# Minibinder substitutions against a cupin domain protein

The target is an (S)-ureidoglycine aminohydrolase cupin domain-containing protein from Alphaproteobacteria.

Target sequence: MGEPFFQRVPAAVAGLPLDGYVRPRGFTVASGDPQCRNWRHYLAEEDGVMTSSGLWESTEGAFAFRFEHWEFFHVISGVVVVTPEGGEPMTLRAGDALVMEPGFTGRWEVVETMLKHYVTRLRV

Starting binder: MSIREELLKLLEEMKSGKASMSPEEILKYLNELEKEIEKSPNSKDFTIYMLLALLQQRARKGIEEERARNQ

Predicted starting complex, target first:
Amino acid sequence: MGEPFFQRVPAAVAGLPLDGYVRPRGFTVASGDPQCRNWRHYLAEEDGVMTSSGLWESTEGAFAFRFEHWEFFHVISGVVVVTPEGGEPMTLRAGDALVMEPGFTGRWEVVETMLKHYVTRLRV
Amino acid sequence: MSIREELLKLLEEMKSGKASMSPEEILKYLNELEKEIEKSPNSKDFTIYMLLALLQQRARKGIEEERARNQ
């Protein structure tokens, strides 16, 4: 039986170490010039499965995306419109959350600078 | 070999204790690779960034463990 492991994930970005990234990662910019920042607080790999969690921020702009990973995210602030390929747009605001299954493809439009908590799972 | 395949190979080498580079050398290599990838807008891949982060974390931990043993 393994020992419990706890890693605190703060709700605010002030004073958190930045991963040093200001450009979108894994997205293709479709419109505007969004600037992205990431604060990853948890990252582990076990049996070929990577699990991570943290905070992600993007300024206004739009992306085309296809995720290879599973993701749960919760919007802390701002506004994003997520439109599945061939589907209807979903507007997400503070307090809203979404689960994205691997292979989810569509458009991610940041209408107002947004910040989210996320958890990802990726088989490598 | 693709960047993804190279990073996965390095992960296996680190997990098995077979890596030829020291933790410091690995971290330097990964940091330079990340800079190169950031300069190429058409080669960015979420999985590659996740693998980089994982390997960097393992290398930093290796450095810390080495320093602790030398005290």

All structures and binding effects here are computed, not measured, and may be mistaken.

## Helix 3 and its neighbors

Step 1 pairs F46→A with L54→Q, and the predicted effect on binding is strongly unfavorable. In the starting baseline, these helix 3 residues rest against the target, F46 on G26 and H69, and L54 on L43, E45 and M50. The variant has no reliable pose, plausibly because two hydrophobic anchors go at once.

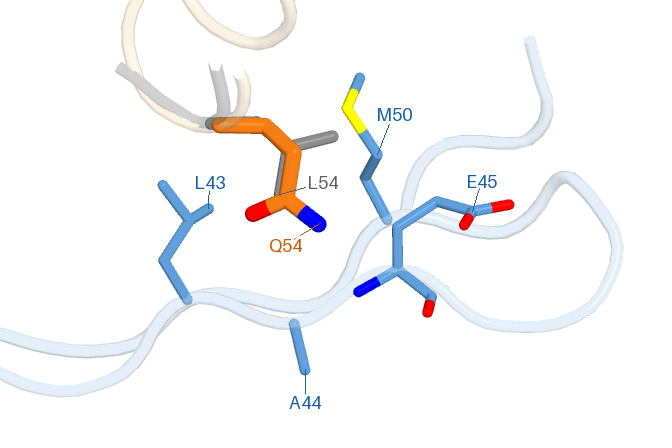
L54→Q near target L43, A44, E45 and M50, with the old side chain gray, the new one orange and target residues blue. Each close-up shows one of several predicted models, with close polar atoms joined by dashes; the text goes by what most predictions agree on, which may be fewer bonds.

In step 2, there is reason to expect that E38→F with L51→I weakens binding. On helix 2, F38 lies against target R25 but cannot keep the glutamate's salt bridge. On helix 3, I51 still reaches target V124 but loses target M50. Either loss could outweigh a new hydrogen bond from binder Y49 to target R40.

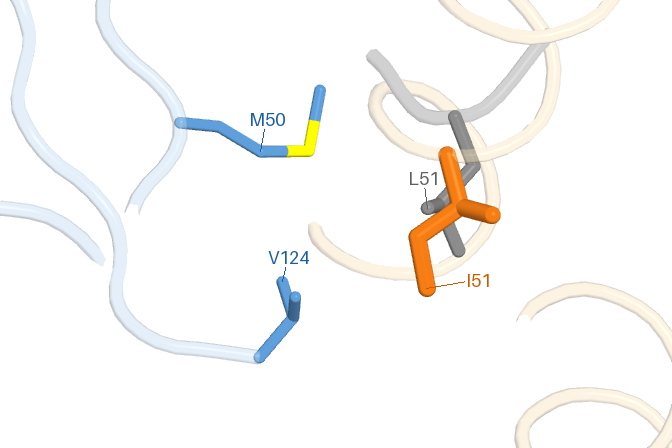
L51→I beside target M50 and V124.

## Around the target's R23–G26 loop

Step 3 compares S43→R plus K44→S with the baseline, and predicted binding favors the variant. Neither original loop residue holds a steady contact. R43 now forms a backbone-to-backbone hydrogen bond with target G26, despite nearing the like charge of target R23, and S44 grazes target G26, F27 and T28. Binder L11 and E38 gain packing on target E45 and R25, respectively. The loop may simply seat better, and both substitutions enter the baseline.

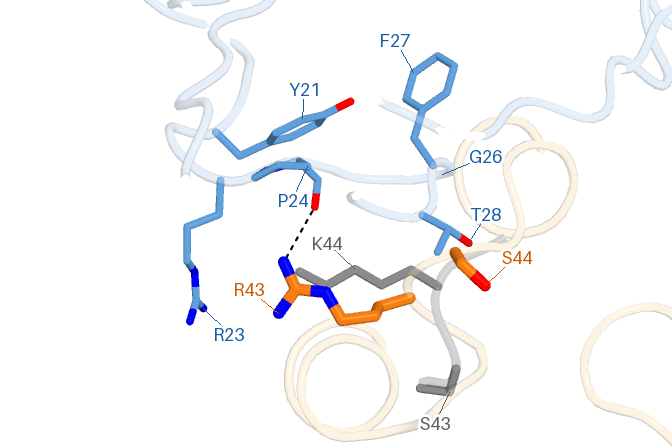
S43→R and K44→S with target Y21, R23, P24, G26, F27 and T28.

For step 4, Y49→D with K61→E, the computed effect on binding is unfavorable. On helix 3, Y49 covers target R25 and G26, whereas D49 keeps only R25, adding a salt bridge to it. Position 61 loses a marginal contact with target E3. The pose shifts, and the bridges from binder R4 to target E68 and binder E34 to target R25 break, perhaps costing more than the new one returns.

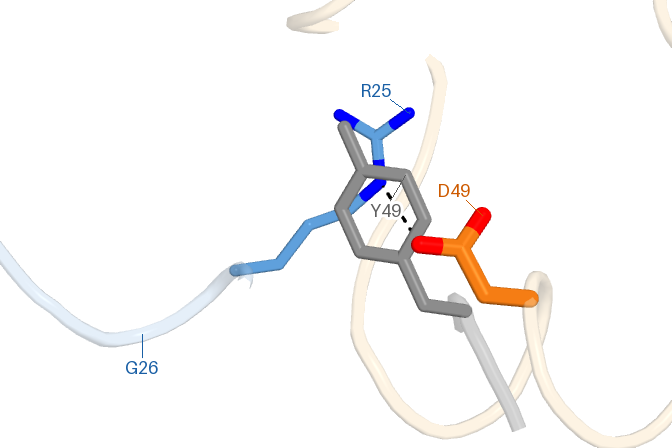
Y49→D beside target R25 and G26.

In step 5, E38→I with D45→E is expected to weaken binding. I38 only brushes target R25, giving up both packing and a salt bridge, while the binder's loop residue E45 remains near the like charge of target E68. Binder F46 and T47 gain backbone hydrogen bonds to that glutamate, but the R4 and E34 bridges are again lost.

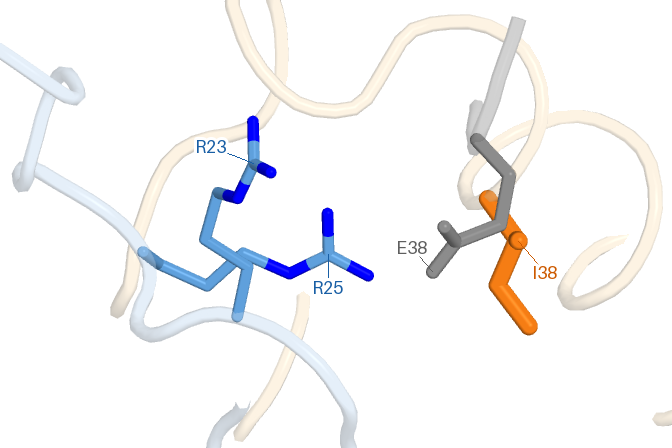
E38→I near target R23 and R25.

Step 6 sets R43→E plus A53→L against the baseline, which keeps the predicted advantage. Glutamate might seem suited to the target's arginine-rich loop, yet E43 makes no lasting contact, and the bond to target G26 disappears, as do the binder's R4 and E34 bridges. On helix 3, L53 skims target R40 and L43 just as alanine does.

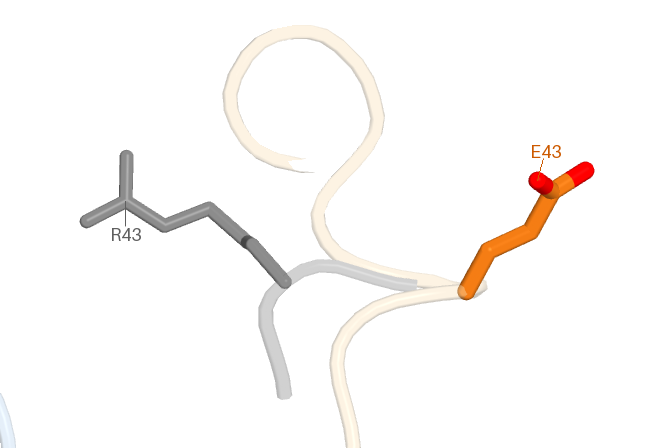
R43→E, with the old binder overlaid on the new pose and no target residue close enough to draw.

The modelled effect of step 7, R43→Q with Y49→E, is unfavorable. Q43 disengages from the target. E49 bridges to target R25 but leaves G26, and binder E34 loses its own bridge to R25. As in step 4, an acid at 49 may displace an existing partner of this arginine.

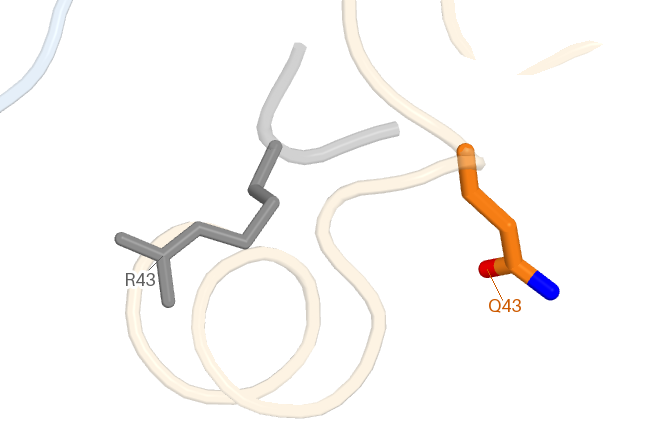
R43→Q, with the old binder overlaid on the new pose and no target residue close enough to draw.

## Contacts from all three helices

Step 8 introduces E34→V and L54→I, and weaker binding is expected. Valine on helix 2 cannot replace the salt bridge to target R25 and makes no stable contact. I54 keeps all of leucine's partners and adds target A44, so the missing charge is the likelier cause.

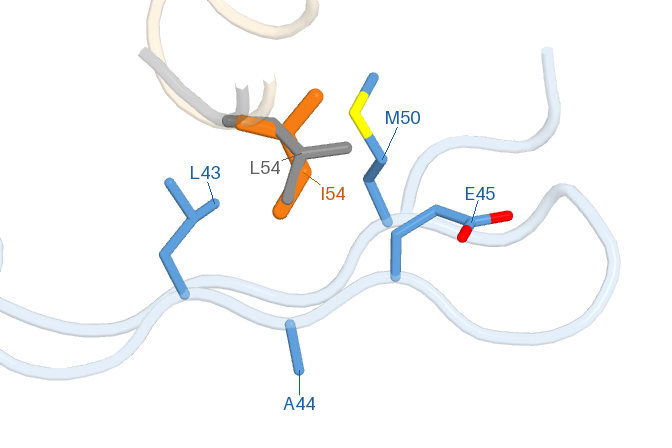
L54→I against target L43, A44, E45 and M50.

Step 9 weighs R4→K plus R43→L against the baseline, and the binding prediction favors the baseline. K4, on helix 1, retains the charge but not the bridge to target E68, possibly for lack of reach. Binder L43 loses hold of the target loop, and binder E34 and E38 both release target R25.

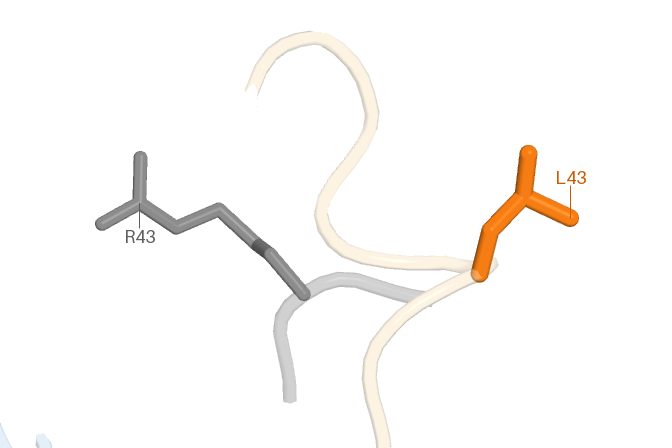
R43→L, with the old binder overlaid on the new pose and no target residue close enough to draw.

For step 10, E34→L with L54→Q, the predicted effect is unfavorable. L34 merely grazes target R25 in place of a salt bridge. Polar Q54 stays against target L43 and E45 but loses the hydrophobic target M50. A pose survives here, hinting that F46→A contributes to the larger setback in step 1.

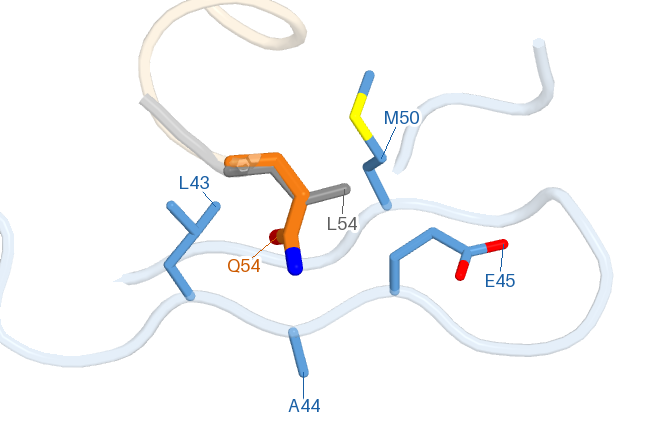
L54→Q near target L43, A44, E45 and M50.

In step 11, there is reason to expect weaker binding from E34→Y with R43→Q. Y34 lies against target R25 and hydrogen-bonds to it, but lacks glutamate's charge. Q43 again detaches, and binder S44 takes over the backbone bond to target G26. Keeping that bond is apparently not enough.

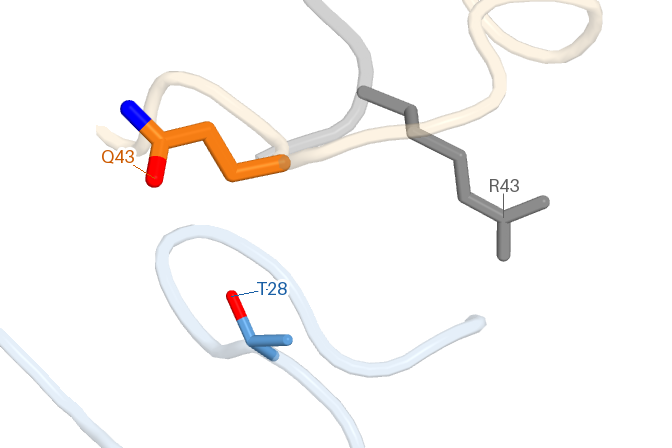
R43→Q near target T28, with the old binder overlaid on the new pose.

Step 12 compares K15→Q plus D45→L with the baseline, and computed binding favors the baseline. On helix 1, Q15 reduces a salt bridge with target E45 to a hydrogen bond. L45 removes a like charge near target E68, which gains backbone bonds from binder F46 and T47, but binder R43 lets go of target G26. The relief seems too small to offset the losses.

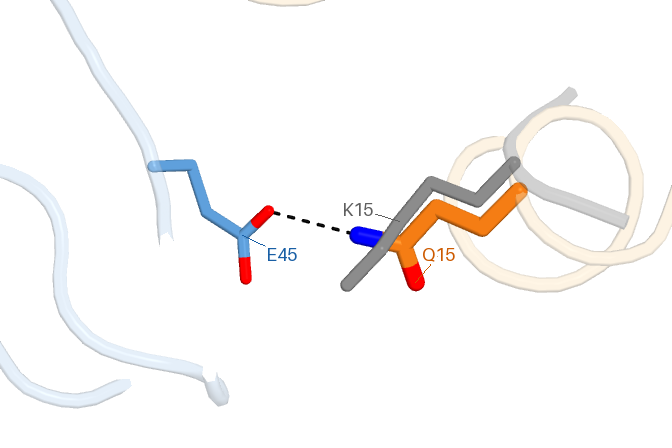
K15→Q beside target E45.

## Helix 2 and the surrounding surface

Step 13, E38→D with D45→T, has essentially no predicted effect on binding. The shorter D38 keeps the bridge to target R25 but not the packing. T45 removes the like charge near target E68, and binder T47 gains a backbone bond there, while binder R43 and Y49 lose target G26. These changes may cancel, and the baseline stands.

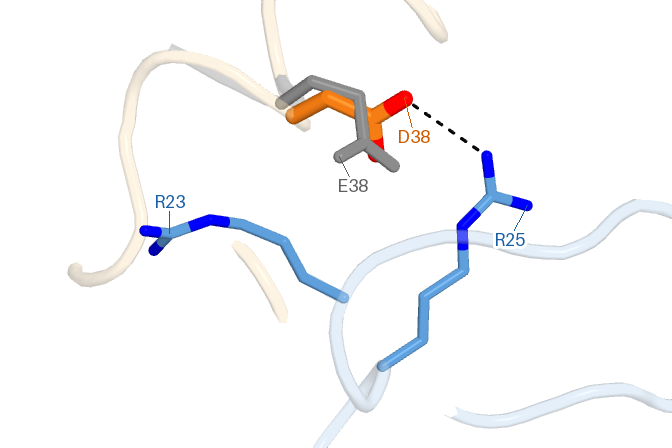
E38→D near target R23 and R25.

In step 14, E38→D with K39→E is expected to strengthen binding. D38 holds the bridge to target R25 and adds a backbone hydrogen bond to target R23. Where K39 has no steady partner, E39 forms a salt bridge with R23. Binder R43 also settles against that arginine and bonds to its backbone, perhaps helped by the added negative charge nearby. Given step 13, the charge reversal probably matters, though it is never tested alone. Both substitutions join the baseline.

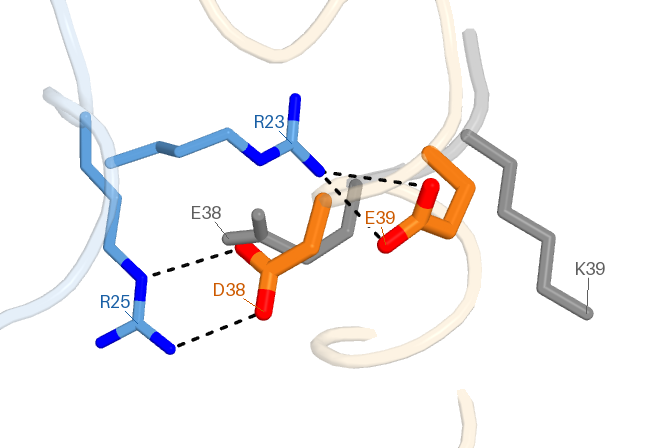
E38→D and K39→E beside target R23 and R25.

Step 15 sets K18→D plus K61→E against the new baseline, and predicted binding is about even. Neither binder position, in a loop and helix 3 respectively, holds a steady contact before or after. Neither substitution is kept, but the tie points toward Y49→D as the liability in step 4.

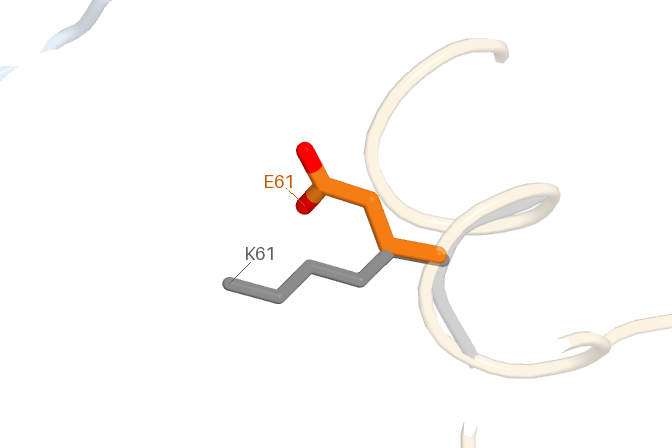
K61→E, with no target residue close enough to draw.

For step 16, L11→F with Y49→D, the modelled effect is unfavorable. On helix 1, F11 reaches target E45, which L11 no longer steadily contacts. D49 bridges to target R25 and R40 but leaves G26. Meanwhile, binder L8 loses target V124, K15 loses target E45, and D38 loses its backbone bond to target R23. New contacts again seem to displace established ones.

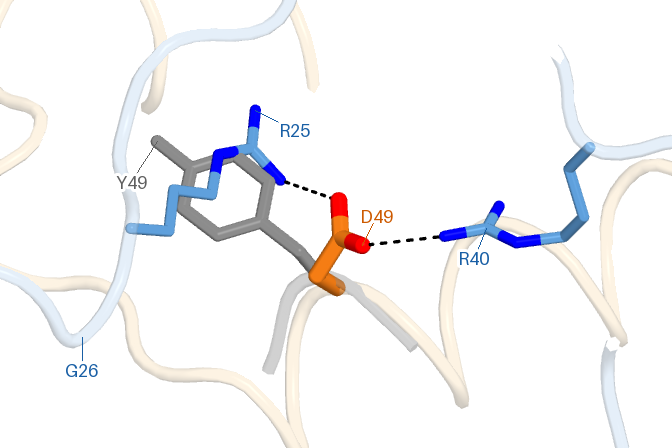
Y49→D with target R25, G26 and R40.

## What the target favors

The best design comes from step 14 and carries E38→D, K39→E, S43→R and K44→S. Its interface is modelled with confidence, and it is predicted to bind better than the start.

Final binder: MSIREELLKLLEEMKSGKASMSPEEILKYLNELEKEIDESPNRSDFTIYMLLALLQQRARKGIEEERARNQ

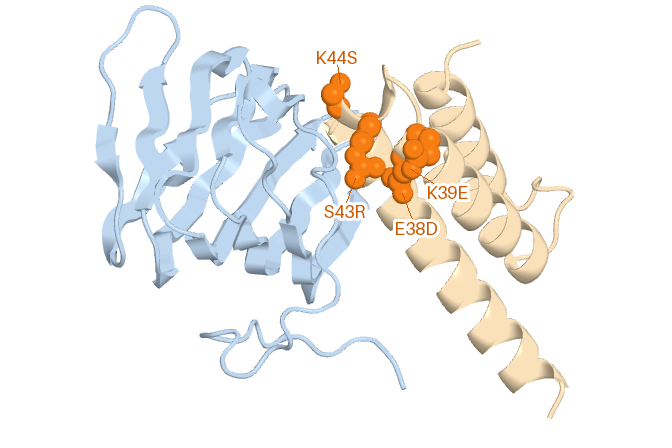
The final complex, with the target pale blue, the binder pale orange and side chains that differ from the start as orange spheres.

Because substitutions come in pairs, individual preferences are inferences. The predictions favor a largely hydrophobic helix 3 face: binder F46, T47, M50, L51 and L54 cover target H69, L122, M50, V124 and L43, with binder L8 also on V124. Position 49 appears to want tyrosine against target R25, since every variant with an acid there fares worse despite a new salt bridge.

Around this core, the predictions favor complementary charges. Binder E34, D38 and E39 meet target R25 and R23, binder R4 meets target E68, and binder K15 and R58 meet target E45. The exception is binder R43, introduced with S44, which sits among like charges yet hydrogen-bonds to the backbone of target R23, P24 and G26.

The predictions argue against uncharged residues at binder positions 34 and 38, against glutamate, glutamine or leucine at 43, and against stripping hydrophobic bulk from 46 and 54 together.